Substitutions in an antibody against a LuxR-type domain

A lone tryptophan sits at one edge of the binding site on this target, an HTH LuxR-type domain-containing protein from Nitrospinota. The site continues across neighbouring helices to the C-terminal tail. All structures and binding effects here are computer predictions, not measurements.

Target: MKWSEKLSPREIEVCGVLAVGNTDREISQILGISLYTVKTHLRNIYSKTEIKNRTSLAVEILKSKNTQKA

Starting antibody Fv: VH: QVQLQQSGPGLVKPSQTLSLTCGISGDSISNSKLSWNWLRQSPSRGLEWLGRTYYKSEFWNDYAVSMKSRITINPDTSRNQFSLQLNSVTPEDTAVYYCARVPAEPVPDIPSDLHVWGRGTLVTVSS VL: QSVLTQPPSASGTPGQRVTISCSGSSSDMGGFFVNWYQQVPGKPPKLLIYYARLRPSGVSDRFSGSKSGTSASLAISGLQSEDEADYYCEAIDVLSDLGVFGGGTKLTVL

A model of the two together, with the target as the first chain:
Amino acid sequence: MKWSEKLSPREIEVCGVLAVGNTDREISQILGISLYTVKTHLRNIYSKTEIKNRTSLAVEILKSKNTQKA
Amino acid sequence: QVQLQQSGPGLVKPSQTLSLTCGISGDSISNSKLSWNWLRQSPSRGLEWLGRTYYKSEFWNDYAVSMKSRITINPDTSRNQFSLQLNSVTPEDTAVYYCARVPAEPVPDIPSDLHVWGRGTLVTVSS
Amino acid sequence: QSVLTQPPSASGTPGQRVTISCSGSSSDMGGFFVNWYQQVPGKPPKLLIYYARLRPSGVSDRFSGSKSGTSASLAISGLQSEDEADYYCEAIDVLSDLGVFGGGTKLTVL
């Protein structure tokens, strides 16, 4: 998706973990980075994507998945 | 203890539909924390993920891009099972087929018994 | 689109440390979760490492994983005869949830 075009590989990983409802602490644990680093990545993600909040970001990420109704 | 039990024919003719079923005991197919997957393994292509079904308010499917035109995975809540249908098979579809339970989403901790695999079913596609 | 390369074989003697690589051919391993599976002959694969470095509870700490650049690595320390198995990496695109497996590495304990 165009929303992810400017993101670094690590920022993309944060997006993938965030979209499914993990807290910043859980993202920190999953990716093996500090909570401070998670928050820094999120700030940069919001700036690069121009998406205003966590809920809107999660919606855009989930739209990019190739999921079908069963 | 969660167990997955596979059933289905081991021999399928080319151009026909491969059909397998995976029964679930010790857990519910509607458990929204988990996903229910089909994979296969052959000497020529190794291990391949084929697709999954999972429950989030209703059932959803994800399919491998290479399989998307031929595959259907159907959840069945009343029987607590899920099926695989692969249409228009060729000898290249000969493989051991596995069903598996894995987390539906990234989680910080995975106990060793969270991933559960069926024993595998050899399906041979031959005239 | 199988873009994960593993050495087809690896070997070591008991007590040694062995590493198995998993390389993306055309893209950074960033943006992918990497899992490792152990498969003993006649059995289905068993999850050994997830998210490149984490172990499920109950998996020995002799197994460790890492990811850097275009590759991921599984390390087995204190090699034991029961470690003789096939080992597969799996890369999952974190945005699409689509994954591919490496071709596998047959580990022989000499």

H: and L: mark the antibody's heavy and light chains, each numbered sequentially; unprefixed residues are the target's. Each candidate is made from the incumbent, the best design so far, and compared with it.

Do H:Phe59→Ile and L:Gly31→Trp compromise recognition of the target?

Result: Yes, predicted recognition suffers. In CDR-H2, H:Ile59 keeps the backbone hydrogen bond to Ala70 and adds packing there. In CDR-L1, L:Trp31 reaches Ile12 but loses glycine's backbone bond to Glu13, perhaps because its bulk shifts the loop.

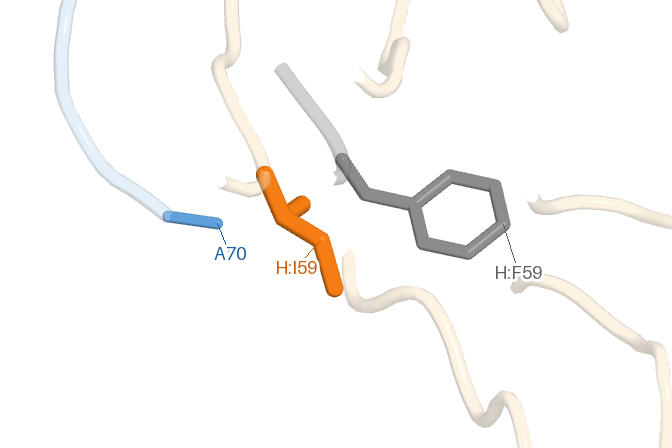
H:Phe59→Ile beside Ala70, with the old side chain gray, the new one orange and target residues blue. The close-ups each come from a single predicted structure, whose polar contacts are dashed; only those that persist from model to model count as bonds in the text.

Would H:Phe59→Leu with L:Gly30→Thr be a step backward?

Result: No, more like standing still in the prediction. H:Leu59 preserves the Ala70 bond, which uses only backbone atoms. L:Thr30 rests against Pro9 and Arg10, where glycine only grazed Pro9 and Glu13, without evident net gain. The incumbent stays.

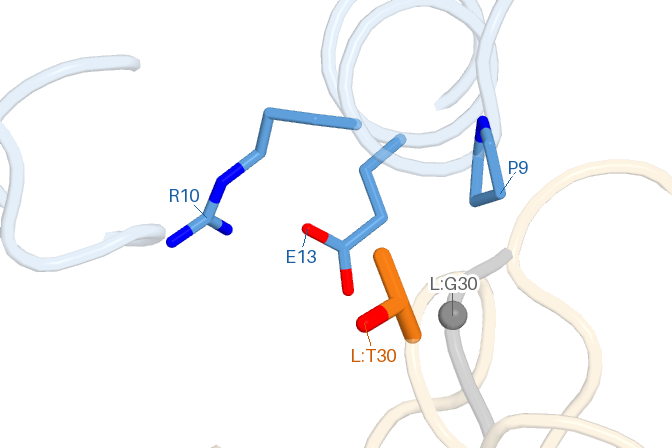
L:Gly30→Thr with Pro9, Arg10 and Glu13.

Would you keep or drop the H:Asn61→His, L:Arg53→Ser candidate?

Result: Drop it; predicted binding suffers greatly. H:Asn61 had bonded backbone to backbone with Gln68 and lain against Ala70, while L:Arg53, in CDR-L2, hydrogen-bonded to the backbone of Gln29 and Ile30. The candidate cannot be placed reliably on the target, so its contacts are unknown.

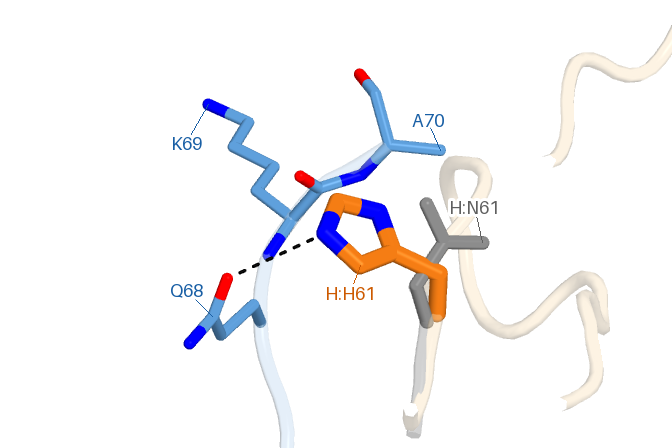
H:Asn61→His with Gln68, Lys69 and Ala70.

With H:Glu58→Ser and L:Leu95→Tyr, is binding increased, decreased or unchanged?

Result: Decreased, as modelled. Serine cannot maintain glutamate's salt bridge to Lys69. In CDR-L3, L:Tyr95 adds Met1, Ser4 and Ile61 to leucine's contacts with Trp3 and Ile12, but loses the backbone bond to Lys65. Either loss could outweigh the extra packing.

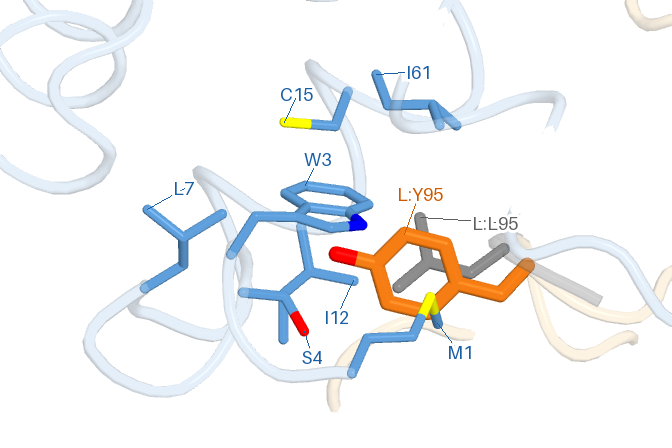
L:Leu95→Tyr among target residues including Met1, Trp3, Ile12 and Ile61.

Would you expect H:Tyr54→Ala and L:Leu95→Val to destabilise the complex?

Result: No, predicted stability stays about the same. H:Tyr54 had only brushed Thr67. The shorter L:Val95 retains just Trp3, but L:Val94 takes over the backbone bond to Lys65, which may compensate. Neither substitution is carried forward.

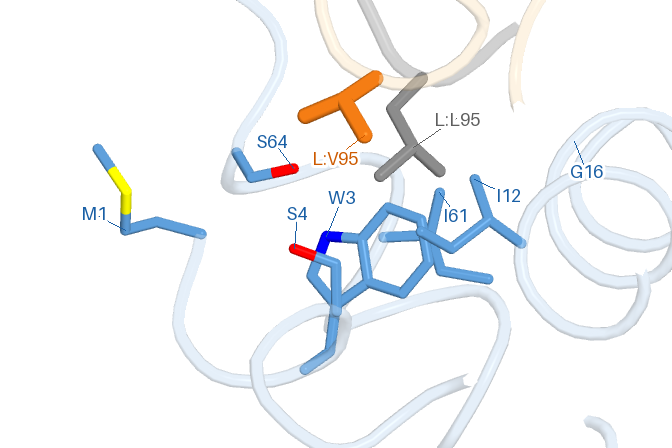
L:Leu95→Val among target residues including Trp3, Ile12 and Ile61.

Is the H:Phe59→Trp, L:Leu95→Phe candidate a poorer binder than the incumbent?

Result: Yes, it is predicted to be poorer. H:Trp59 keeps the Ala70 bond. L:Phe95 gains Ser4, Cys15 and Ile61 but, like tyrosine, forfeits the Lys65 bond. Backbone bonds from H:Pro106 to Asn22 and L:Gly31 to Glu13 also disappear, suggesting that the added bulk disturbs the fit.

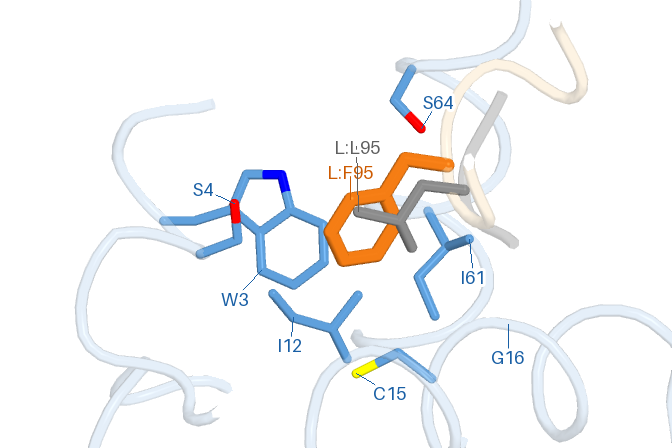
L:Leu95→Phe among target residues including Trp3, Ile12, Cys15 and Ile61.

Do H:Phe59→His and H:Trp60→Ser compromise recognition?

Result: Yes, modelled recognition is compromised. The broad ring of H:Trp60 had supported Thr67, Gln68 and Lys69, which serine is probably too small to do. Neither new residue holds the target, and H:Asn61 releases Gln68 and Ala70, although H:Asp62 picks up a salt bridge to Lys69.

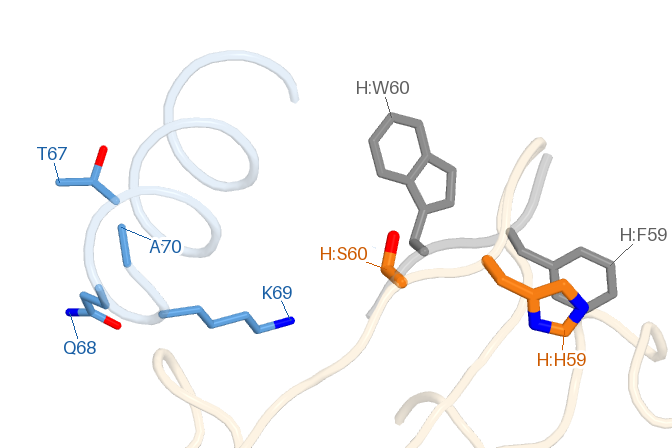
H:Trp60→Ser and H:Phe59→His with the target's Thr67 to Ala70.

Would H:Asn61→Ser with L:Val94→Arg set this binder back?

Result: Yes, predicted binding worsens. H:Ser61 keeps the Gln68 bond but loses Ala70. L:Val94 had nestled against Ile12, Glu13 and Gly16; arginine retains only Gly16 and brings a positive charge near Lys65, where repulsion is plausible.

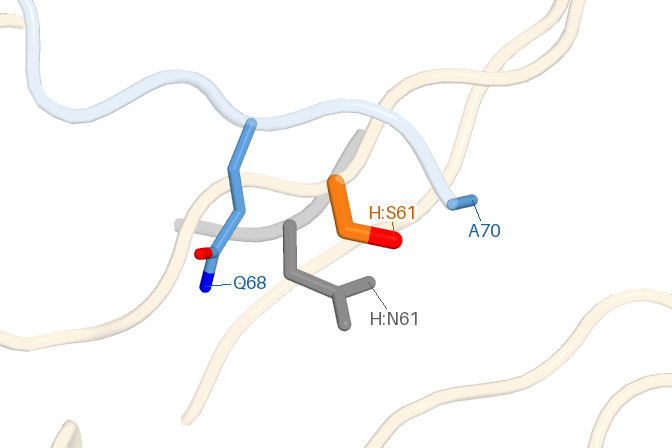
H:Asn61→Ser with Gln68 and Ala70.

Would you keep or drop H:Phe59→Leu with L:Leu95→Ile?

Result: Keep it; predicted binding improves, making this the incumbent. H:Leu59 again preserves the Ala70 bond. L:Ile95 adds Met1, Cys15 and Ile61 to Trp3 and Ile12 while keeping the Lys65 bond. Its branched side chain seems to fill this hydrophobic patch without displacing the backbone, though its effect is not isolated.

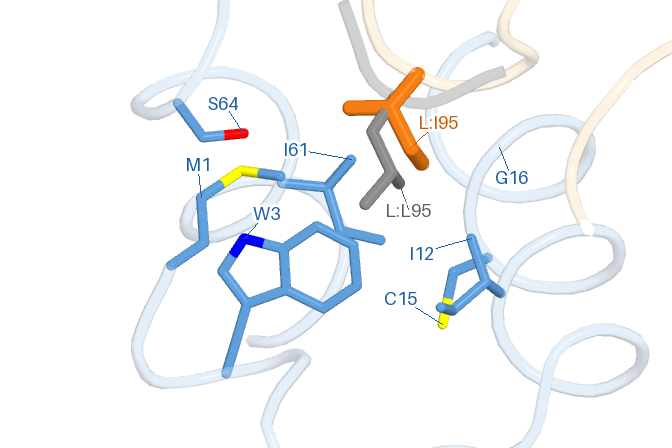
L:Leu95→Ile among target residues including Met1, Trp3, Ile12, Cys15 and Ile61.

Do H:Glu58→Pro and H:Leu59→Glu increase binding, decrease it or leave it unchanged?

Result: Predicted binding decreases sharply. The two positions lose Lys69 and Ala70 respectively, and both H:Trp60 and H:Asn61 let go of Gln68. Proline restricts the backbone and may distort the stretch that pairs with the tail.

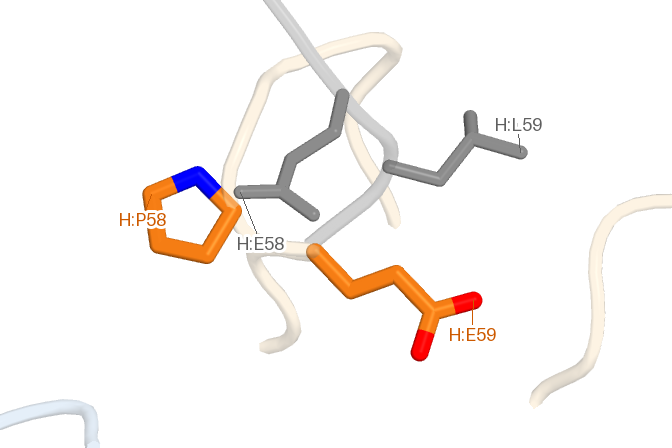
H:Leu59→Glu and H:Glu58→Pro, with the old binder laid onto the new pose and no target residue near enough to draw.

Would you expect L:Gly30→Arg and L:Asp97→Tyr to destabilise the complex?

Result: No, the complex is predicted to be stabilised, and both join the incumbent. L:Arg30 settles against Pro9, which glycine only skimmed. L:Tyr97 gives up aspartate's salt bridge to Lys65 and makes no lasting contact. That bridge appears dispensable, but the contacts do not fully explain the gain.

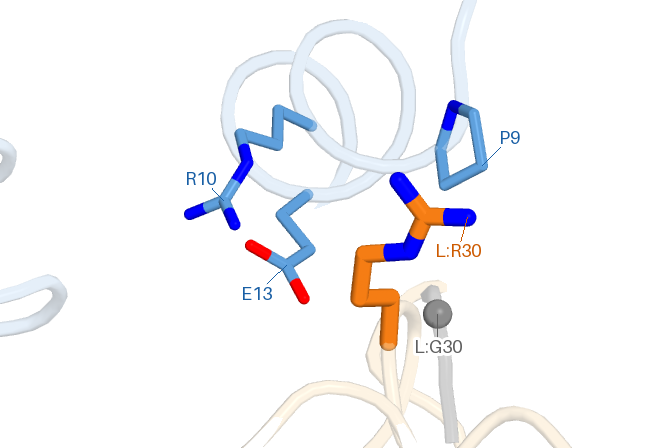
L:Gly30→Arg with Pro9, Arg10 and Glu13.

Is the H:Asn61→Tyr, L:Tyr51→Val candidate a poorer binder than the incumbent?

Result: Yes, far poorer by prediction. H:Tyr61 keeps its backbone bond and spreads over Gln68, Lys69 and Ala70, while H:Glu58, H:Trp60 and H:Pro75 each lose packing on those residues. The ring may crowd out its neighbours. L:Val51 still touches Ile30, but its smaller surface could also contribute.

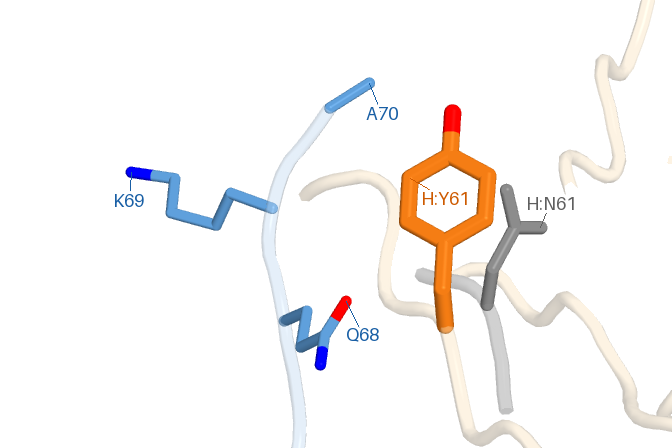
H:Asn61→Tyr with Gln68, Lys69 and Ala70.

Do H:Val102→Thr and L:Pro56→Leu compromise recognition?

Result: No, predicted recognition improves, and this becomes the incumbent. Neither position, in CDR-H3 and CDR-L2 respectively, contacts the target steadily before or after. Elsewhere, L:Gly31 loses its Glu13 bond, while L:Arg30 leaves Pro9 to lie against Ile12 and hydrogen-bond to the backbone of Ser4 and Leu7. Any benefit is presumably indirect.

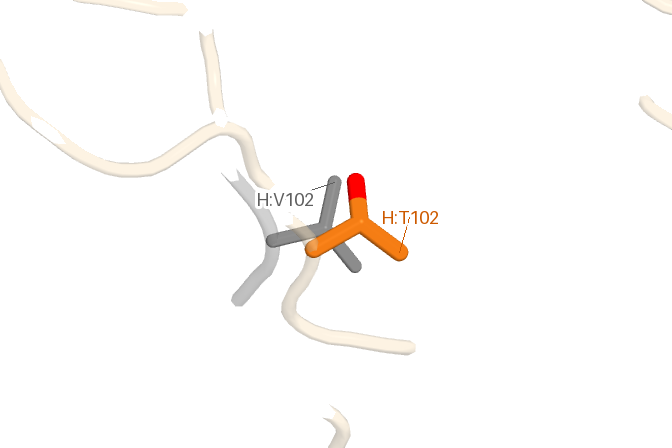
H:Val102→Thr, with no target residue near enough to draw.

Would L:Arg53→Gly with L:Tyr97→Val be a step backward?

Result: Yes, predicted binding worsens greatly. Position L:97 has no steady contact either way, but L:Gly53 loses the bonds to Gln29 and Ile30. Arginine probably suits this helix end because it can reach exposed carbonyls with its positively charged hydrogen-bond donors.

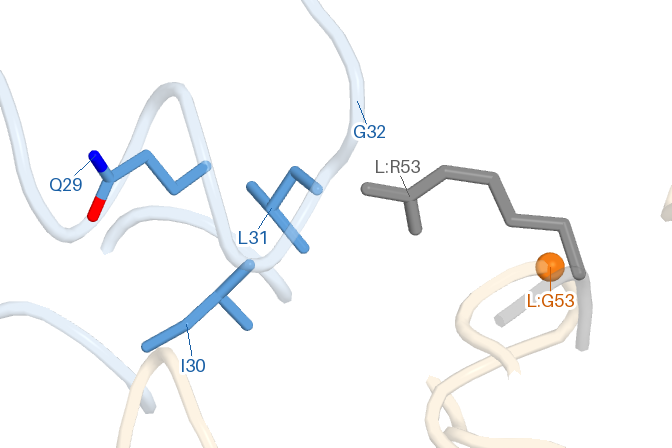
L:Arg53→Gly with Gln29, Ile30, Leu31 and Gly32.

Would you keep or drop H:Leu59→Phe with H:Trp60→Tyr?

Result: Either way; predicted binding hardly shifts, so the incumbent stays. H:Phe59 keeps the Ala70 bond, and H:Tyr60 covers Thr67, Gln68 and Lys69 as tryptophan did. Either aromatic ring seems able to support the tail.

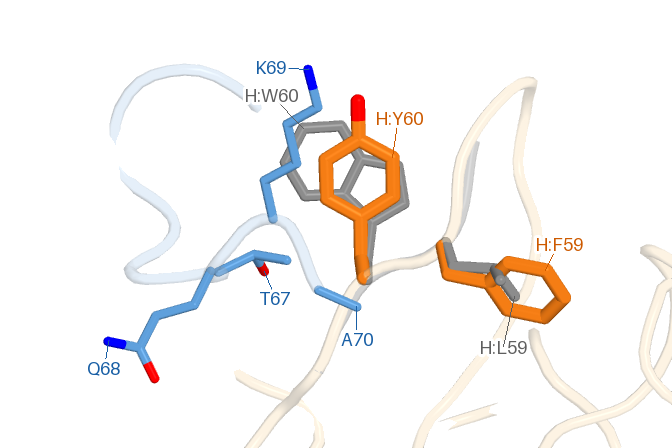
H:Trp60→Tyr and H:Leu59→Phe with the target's Thr67 to Ala70.

With H:Leu59→Tyr and L:Arg53→Asn, is binding increased, decreased or unchanged?

Result: Greatly decreased, as computed. H:Tyr59 retains the Ala70 bond, but the shorter L:Asn53 loses Gln29 and Ile30, and L:Arg30 loses its bonds to the Ser4 and Leu7 backbone. Every candidate replacing L:Arg53 fares far worse, which implicates that arginine, although each carries another substitution.

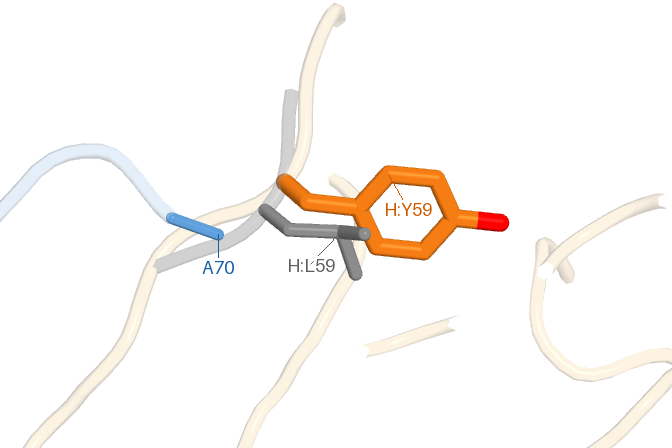
H:Leu59→Tyr beside Ala70.

The best design carries H:Phe59→Leu, H:Val102→Thr, L:Gly30→Arg, L:Pro56→Leu, L:Leu95→Ile and L:Asp97→Tyr. It has a confidently modelled interface and is predicted to bind far better than the start.

Final design: VH: QVQLQQSGPGLVKPSQTLSLTCGISGDSISNSKLSWNWLRQSPSRGLEWLGRTYYKSELWNDYAVSMKSRITINPDTSRNQFSLQLNSVTPEDTAVYYCARTPAEPVPDIPSDLHVWGRGTLVTVSS VL: QSVLTQPPSASGTPGQRVTISCSGSSSDMRGFFVNWYQQVPGKPPKLLIYYARLRLSGVSDRFSGSKSGTSASLAISGLQSEDEADYYCEAIDVISYLGVFGGGTKLTVL

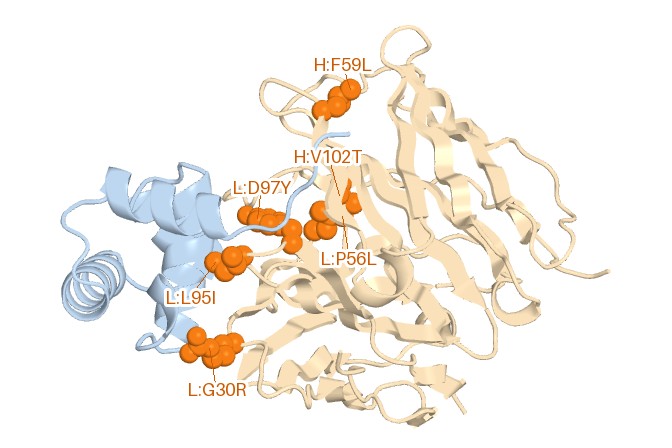
The final complex, with the target pale blue, the binder pale orange and side chains that differ from the start as orange spheres.

Along the target's tail, the predictions favor backbone pairing through H:59 and H:61, with leucine or phenylalanine at H:59, asparagine at H:61, an aromatic ring at H:60 and glutamate at H:58 facing Lys69. On the helices, they favor arginine at L:53 for the Gln29 and Ile30 backbone, arginine at L:30 near Ser4 and Leu7, and tyrosine at L:51 against Ile30. The patch around Trp3 and Ile12 appears to suit compact aliphatic side chains, valine at L:94 and isoleucine at L:95.

With the caution that every substitution comes paired, the predictions argue against shortening L:Arg53, placing rings at L:31, L:95 or H:61, putting proline at H:58 or serine at H:60, and bringing positive charge near Lys65. Extra contacts seem worthwhile chiefly when the existing hydrogen bonds and neighbouring packing survive.